The target is a transposase family protein from Cyanobacteriota, possibly a single domain of it.

Target sequence: MLNYAQVQNKPRVLQSLTGLSVDEFEQLFVSFERAWGDYLEQHHIQAPRARRYGRGRKPQLQDNWDKLLFILVYFRLYPTQEVQGFLFGIGQPQAHEWVHKLTPILNTALGYEKQLPERSPWRLERFRA

The binder is a 68-residue minibinder with two helices.

Starting sequence: HEEEEEEEEEESEGGLSPEDLRDLFEIFLKMLEDAVKQMKEKGSSEEEILKIMRAFIRMYLKVVELSQ

In silico complex, binder last:
Amino acid sequence: MLNYAQVQNKPRVLQSLTGLSVDEFEQLFVSFERAWGDYLEQHHIQAPRARRYGRGRKPQLQDNWDKLLFILVYFRLYPTQEVQGFLFGIGQPQAHEWVHKLTPILNTALGYEKQLPERSPWRLERFRA
Amino acid sequence: HEEEEEEEEEESEGGLSPEDLRDLFEIFLKMLEDAVKQMKEKGSSEEEILKIMRAFIRMYLKVVELSQ
Repeated sequence: MLNYAQVQNKPRVLQSLTGLSVDEFEQLFVSFERAWGDYLEQHHIQAPRARRYGRGRKPQLQDNWDKLLFILVYFRLYPTQEVQGFLFGIGQPQAHEWVHKLTPILNTALGYEKQLPERSPWRLERFRA
Repeated sequence: HEEEEEEEEEESEGGLSPEDLRDLFEIFLKMLEDAVKQMKEKGSSEEEILKIMRAFIRMYLKVVELSQ
């Protein structure tokens, strides 16, 4: 199955699949995680924990890195949701639910990117120390 | 000396190296193999399986095209 761990050390492959450089992907991830947190708070949902106790691979997108990868690949390639499910190792109903859930969350994240006072070096500095 | 030209007339063949193309192809091929196996186990028709195979091939070609 496709996941962020497979591509995080292959920046050209990541860019091919998402249309974003590593830096752009990582910057968007900060806003995406904020938007995901807002979604959870709005719906009173406790954040799912990563589970290590499993008898097989996980059936759902648990890592926010994989959620962002999932929705960016969808809009880059625009496959059917059945094919999207095969790409990420989930069934078509789960792929349908993730597409519908993550689309507005991505839009919110892009809105946060526009509210930044420009992509100034001082914001990047805060992330690096 | 004013002509410190280190121009490299290295022509890129489209942006993805042969190793990148191989990595991408192997990812898509593995997922296609798993998809076809699951579809056969569920009793999917040969027509449905062929449709999925064509979709994976088109996706790979699209990624390569977008990356040039």

The site on the target is mostly helical and includes R12, S16, L17, R76, L77, E82, V83, F86 and L87, along with loop residues such as M1, K10 and P79. Every structure here, and every rise, fall or tie in binding, is computed rather than measured. Each round makes one mutation in the template, meaning the best design so far.

## Round 1

How does A to E at position 35 change affinity for the target?

Result: It probably lowers it sharply. A35, in the binder's first helix, rests against target F86, and the variant has no reliable docked structure. A larger, charged side chain likely fits poorly against that aromatic ring.

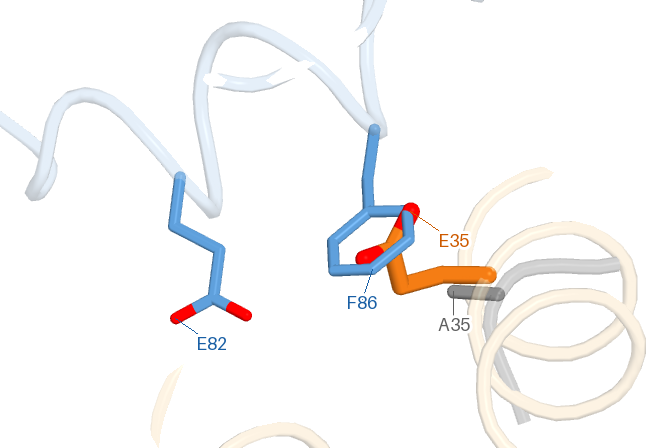
A to E at position 35 near target E82 and F86, overlaid on the earlier pose, with the old side chain gray, the new orange and target residues blue. Here and below, any dashes link polar atoms that lie close in one sampled model; a bond that most other predictions lack is treated as absent in the text.

## Round 2

Does F to Y at position 28 disrupt association with the target?

Result: Yes, severe disruption is predicted. F28, in the first helix, lies against target L17, but the variant cannot be placed with confidence. The added hydroxyl may be hard to bury in these greasy surroundings.

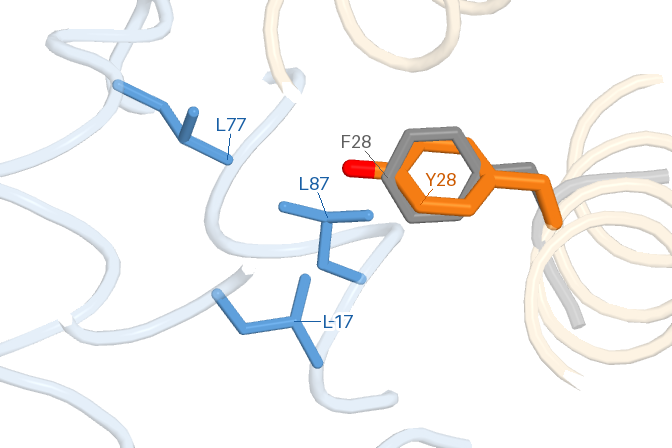
F to Y at position 28, with target L17, L77 and L87.

## Round 3

Does M to I at position 39 favour or disfavour binding?

Result: It is predicted to disfavour binding. Both side chains reach from the first helix to target F86, so the contacts leave the loss unexplained. Flexible methionine may simply follow the ring better than branched isoleucine.

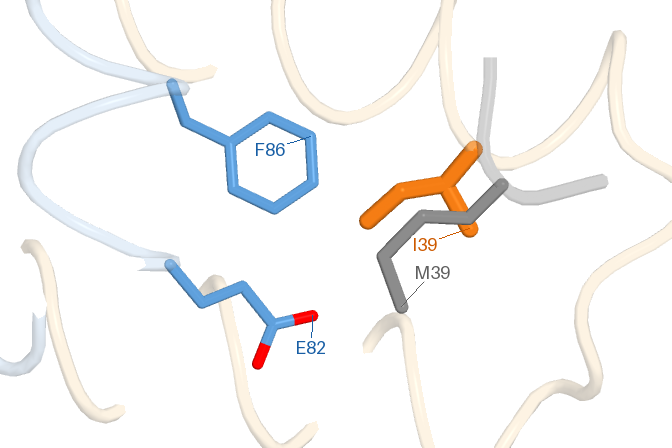
M to I at position 39, with target E82 and F86.

## Round 4

Should I worry that K to I at position 62 might harm binding?

Result: Yes, binding is predicted to worsen. K62, in the second helix, leans on target L77, which isoleucine only grazes. Reach appears to matter more here than added hydrophobicity.

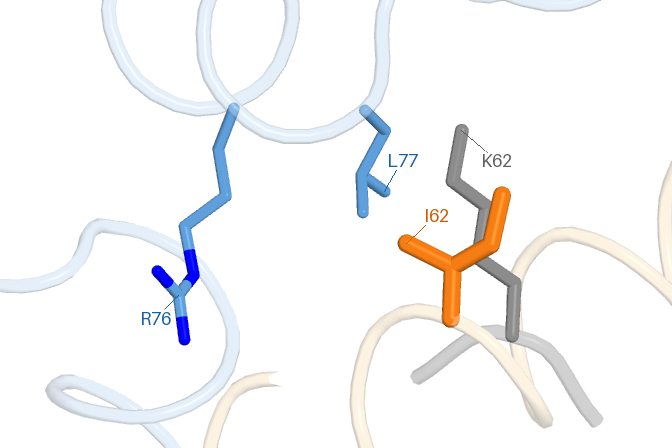
K to I at position 62, with target R76 and L77.

## Round 5

Does M to L at position 59 gain or lose affinity relative to the template?

Result: It gains predicted affinity and becomes the template. M59, in the second helix, meets target L77, V83 and L87, whereas leucine meets L77 and P79. Binder L66 also gains a hydrogen bond from its backbone to target R76. Leucine's compact shape may seat the helix better.

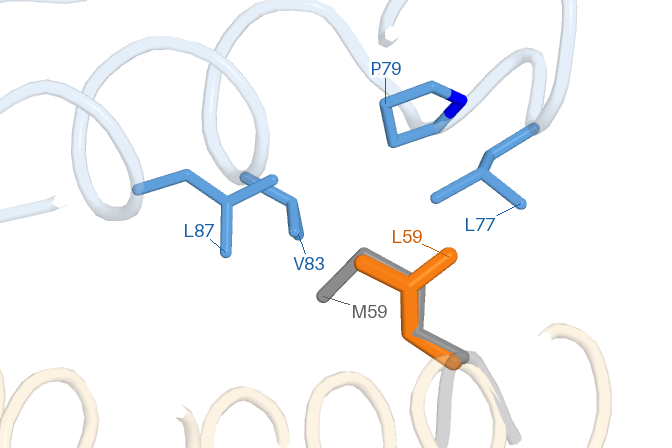
M to L at position 59, with target L77, P79, V83 and L87.

## Round 6

Would one expect L to Y at position 59 to bind less well than the template?

Result: Yes, much weaker binding is expected, so leucine stays. Tyrosine keeps target L77 and P79 and adds L87, while binder L66 reaches target L77 and binder S67 hydrogen-bonds to target S16. However, binder K62 loses a hydrogen bond to the target's L77 backbone, and binder L16 and V63 leave target S16 and L17, respectively. The bulky ring probably shifts the surrounding interface.

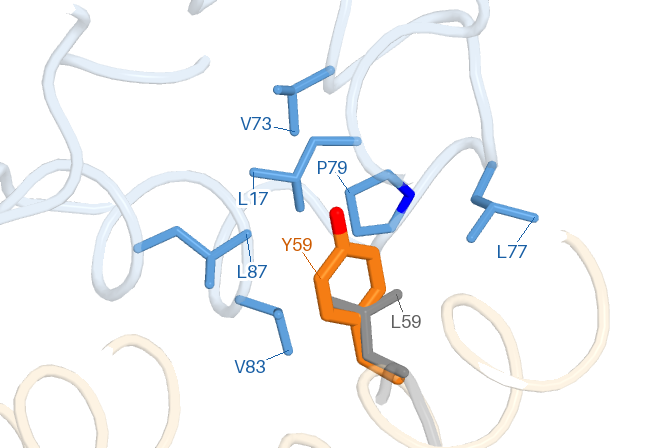
L to Y at position 59, with target residues including L77, P79 and L87.

## Round 7

How does M to R at position 31 change affinity?

Result: It probably raises it, and the variant becomes the template. M31, in the first helix, touches target M1, L2 and L87. Arginine keeps M1 and L87 and adds a hydrogen bond to the backbone of target F86. Its long stem and polar tip together seem to outweigh losing both the L2 contact and the bond between binder L66 and target R76.

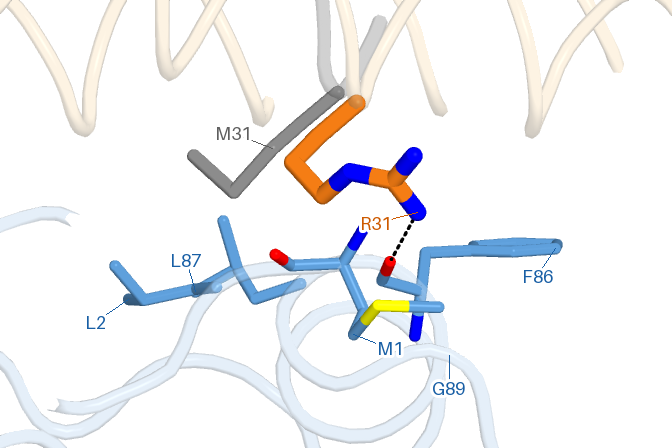
M to R at position 31, with target M1, L2, F86 and L87.

## Round 8

Does L to A at position 24 disrupt association?

Result: Yes, the predicted disruption is large. L24, in the first helix, covers target L17, while alanine makes no lasting contact. Binder L16 also loses target S16. The short side chain likely leaves a gap in the hydrophobic packing.

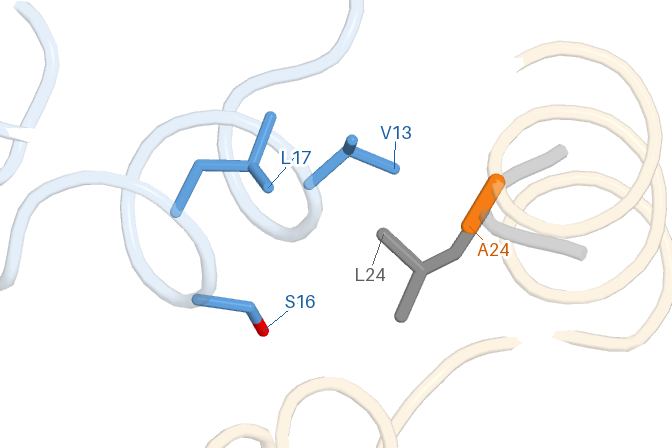
L to A at position 24, with target V13, S16 and L17.

## Round 9

Does L to M at position 66 favour or disfavour binding?

Result: It is predicted to do neither, and the template keeps leucine. Both residues, near the end of the second helix, lie against target R76, suggesting that either nonpolar shape serves.

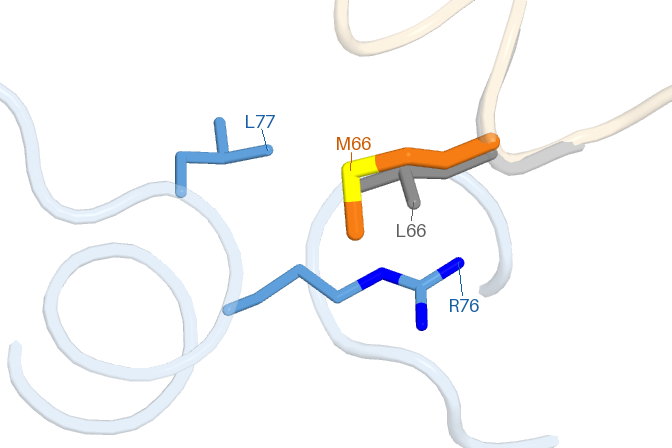
L to M at position 66, with target R76 and L77.

## Round 10

Should I worry that K to V at position 62 might harm binding?

Result: Yes, weaker binding is predicted. In this template, K62 both rests on target L77 and hydrogen-bonds to its backbone. Valine hardly reaches L77 and, like isoleucine, has no side-chain donor, which may explain both losses.

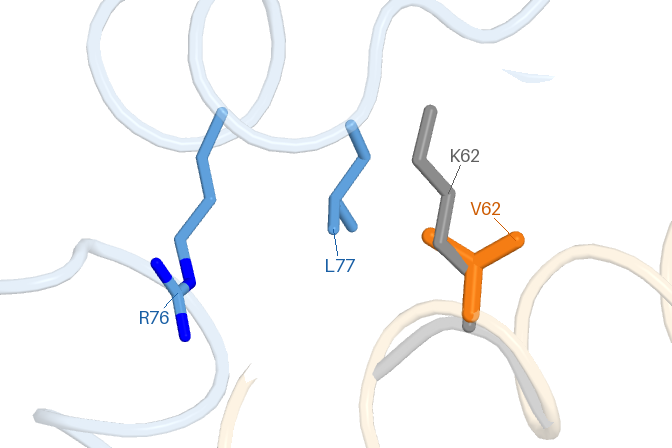
K to V at position 62, with target R76 and L77.

## Round 11

Does H to N at position 1 gain or lose affinity?

Result: Neither; predicted affinity is conserved, and the template stands. Neither residue, at the tip of the binder's opening loop, holds a contact with the target.

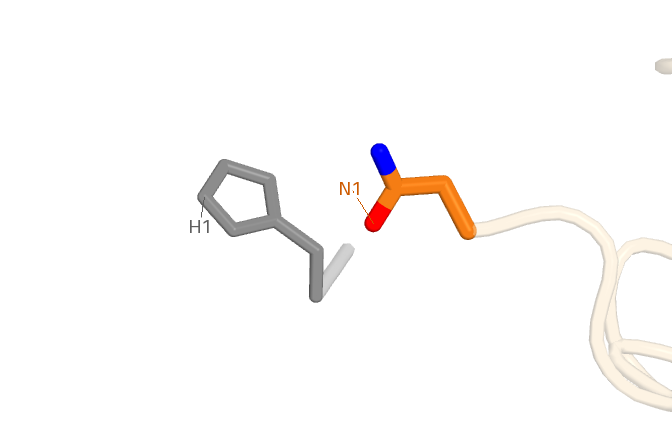
H to N at position 1, with the old binder overlaid on the new pose and no target residue nearby.

## Round 12

Would one expect Q to E at position 38 to bind less well?

Result: No, comparable binding is expected, and Q38 stays. Both side chains only brush target F86 from the first helix, so the new charge probably remains in solvent.

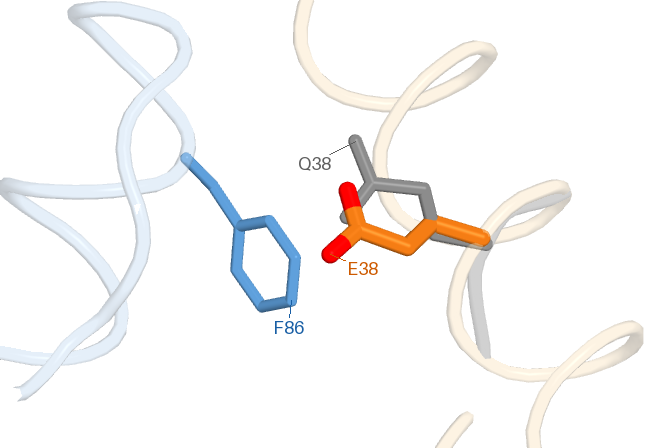
Q to E at position 38, with target F86.

## Round 13

How does F to Q at position 28 change affinity?

Result: It probably lowers it greatly. Phenylalanine sits against target L17, whereas the glutamine variant yields no dependable binding arrangement. As with tyrosine, a polar group seems unwelcome here.

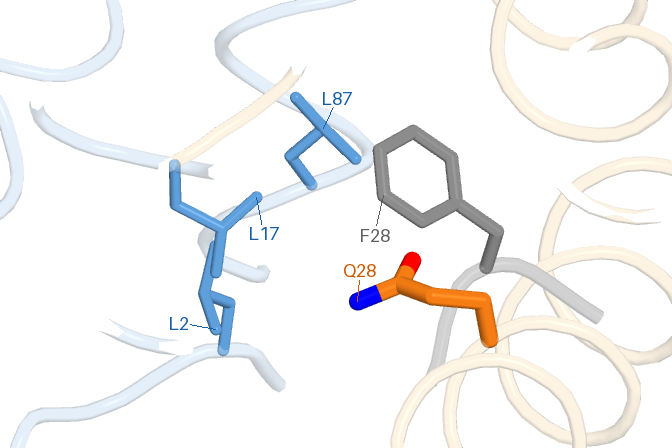
F to Q at position 28, overlaid on the earlier pose, with target L2, L17 and L87.

## Round 14

Does E to R at position 6 disrupt association?

Result: No, predicted association is essentially unaffected, and the template keeps E6. The mutation reverses a charge in the binder's opening loop, where neither residue engages the target steadily.

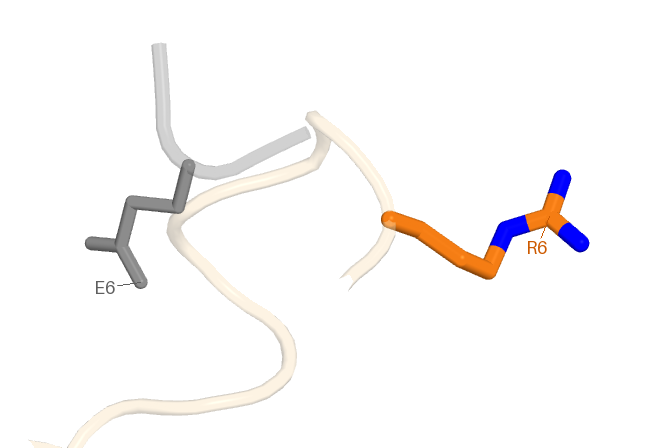
E to R at position 6, with the old binder overlaid on the new pose and no target residue nearby.

## Round 15

Does F to L at position 28 favour or disfavour binding?

Result: Neither, by prediction, so F28 stays. Leucine gives up target L17 and only skims L87. Binder L66 regains its backbone hydrogen bond to target R76, while binder L59 loses target P79. Set beside tyrosine and glutamine, this suggests that being nonpolar matters more than being aromatic.

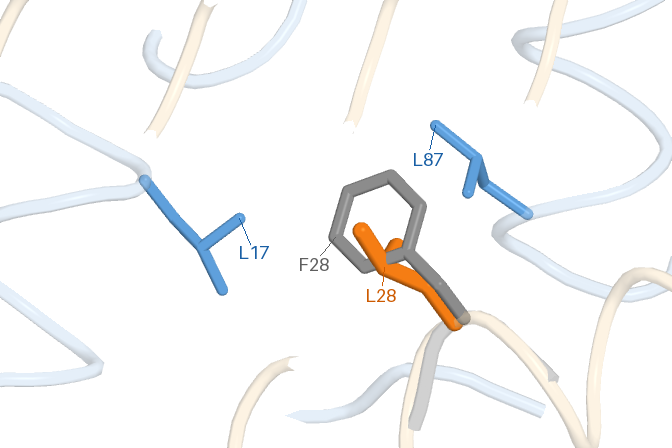
F to L at position 28, with target L17 and L87.

## Round 16

Should I worry that I to N at position 52 might harm binding?

Result: Yes, binding is predicted to worsen. I52, in the second helix, nestles against target E82 and F86, but asparagine makes only glancing contact with these and V83. Binder E48 also ends up near target E82, so repulsion may add to the cost of lost packing.

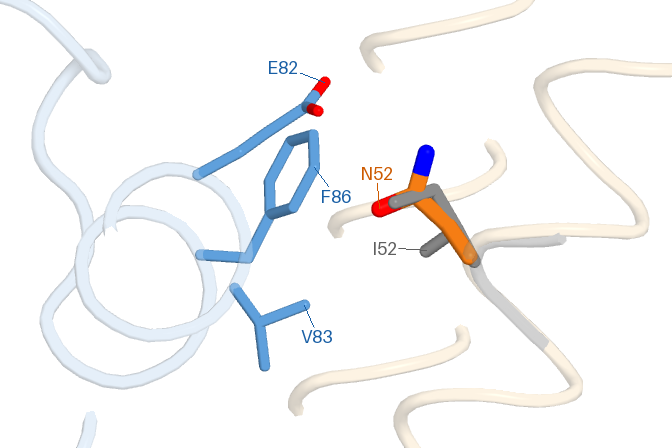
I to N at position 52, with target E82, V83 and F86.

## Round 17

Does V to T at position 63 gain or lose affinity?

Result: It gains predicted affinity and becomes the template. V63, in the second helix, touches target S16, L17 and L77, while threonine keeps only S16. These contacts do not explain the gain. A hydroxyl may suit the neighbouring serine, though no hydrogen bond to it appears.

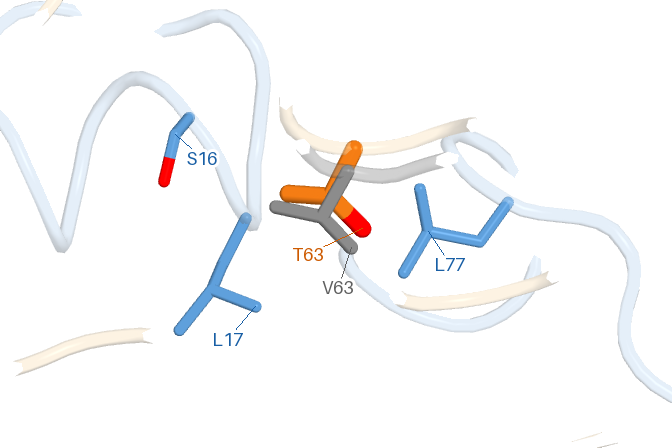
V to T at position 63, with target S16, L17 and L77.

## The design and its target

The best design carries M to L at position 59, M to R at position 31 and V to T at position 63. It is predicted to bind far better than the starting design, with a confidently modelled interface.

Final sequence: HEEEEEEEEEESEGGLSPEDLRDLFEIFLKRLEDAVKQMKEKGSSEEEILKIMRAFIRLYLKTVELSQ

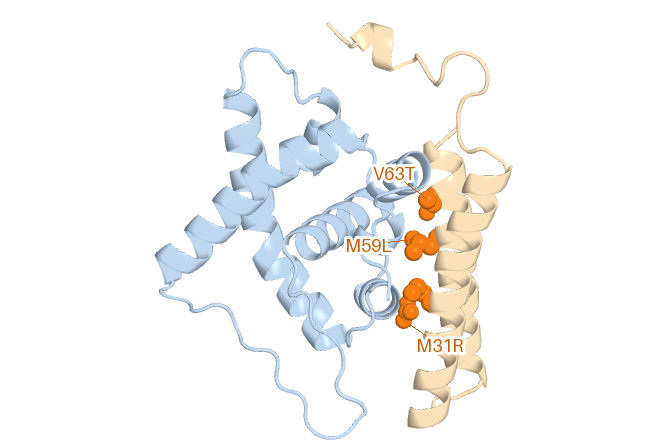
The final complex, with the target pale blue, the binder pale orange and side chains that differ from the start as orange spheres.

The predictions favour a nonpolar centre over target L17, L77, F86 and L87. On the binder, that means leucine at 24, phenylalanine or leucine at 28, alanine at 35, methionine at 39, isoleucine at 52 and leucine at 59. Binder F56 also lies in this patch, and binder D23 forms a salt bridge with target K10, but neither is varied.

Around that centre, they favour long side chains that both pack and hydrogen-bond to the target's backbone: binder R31 at target F86 and L87, and binder K62 at target L77. Threonine suits binder position 63, beside target S16, and leucine or methionine suits 66. Binder positions 1, 6 and 38 tolerate the mutations tried.

The changes predicted to cost most are polar groups at binder position 28, glutamate at 35, alanine at 24 and tyrosine at 59. The predictions also argue against isoleucine at 39, asparagine at 52 and short, branched side chains at 62.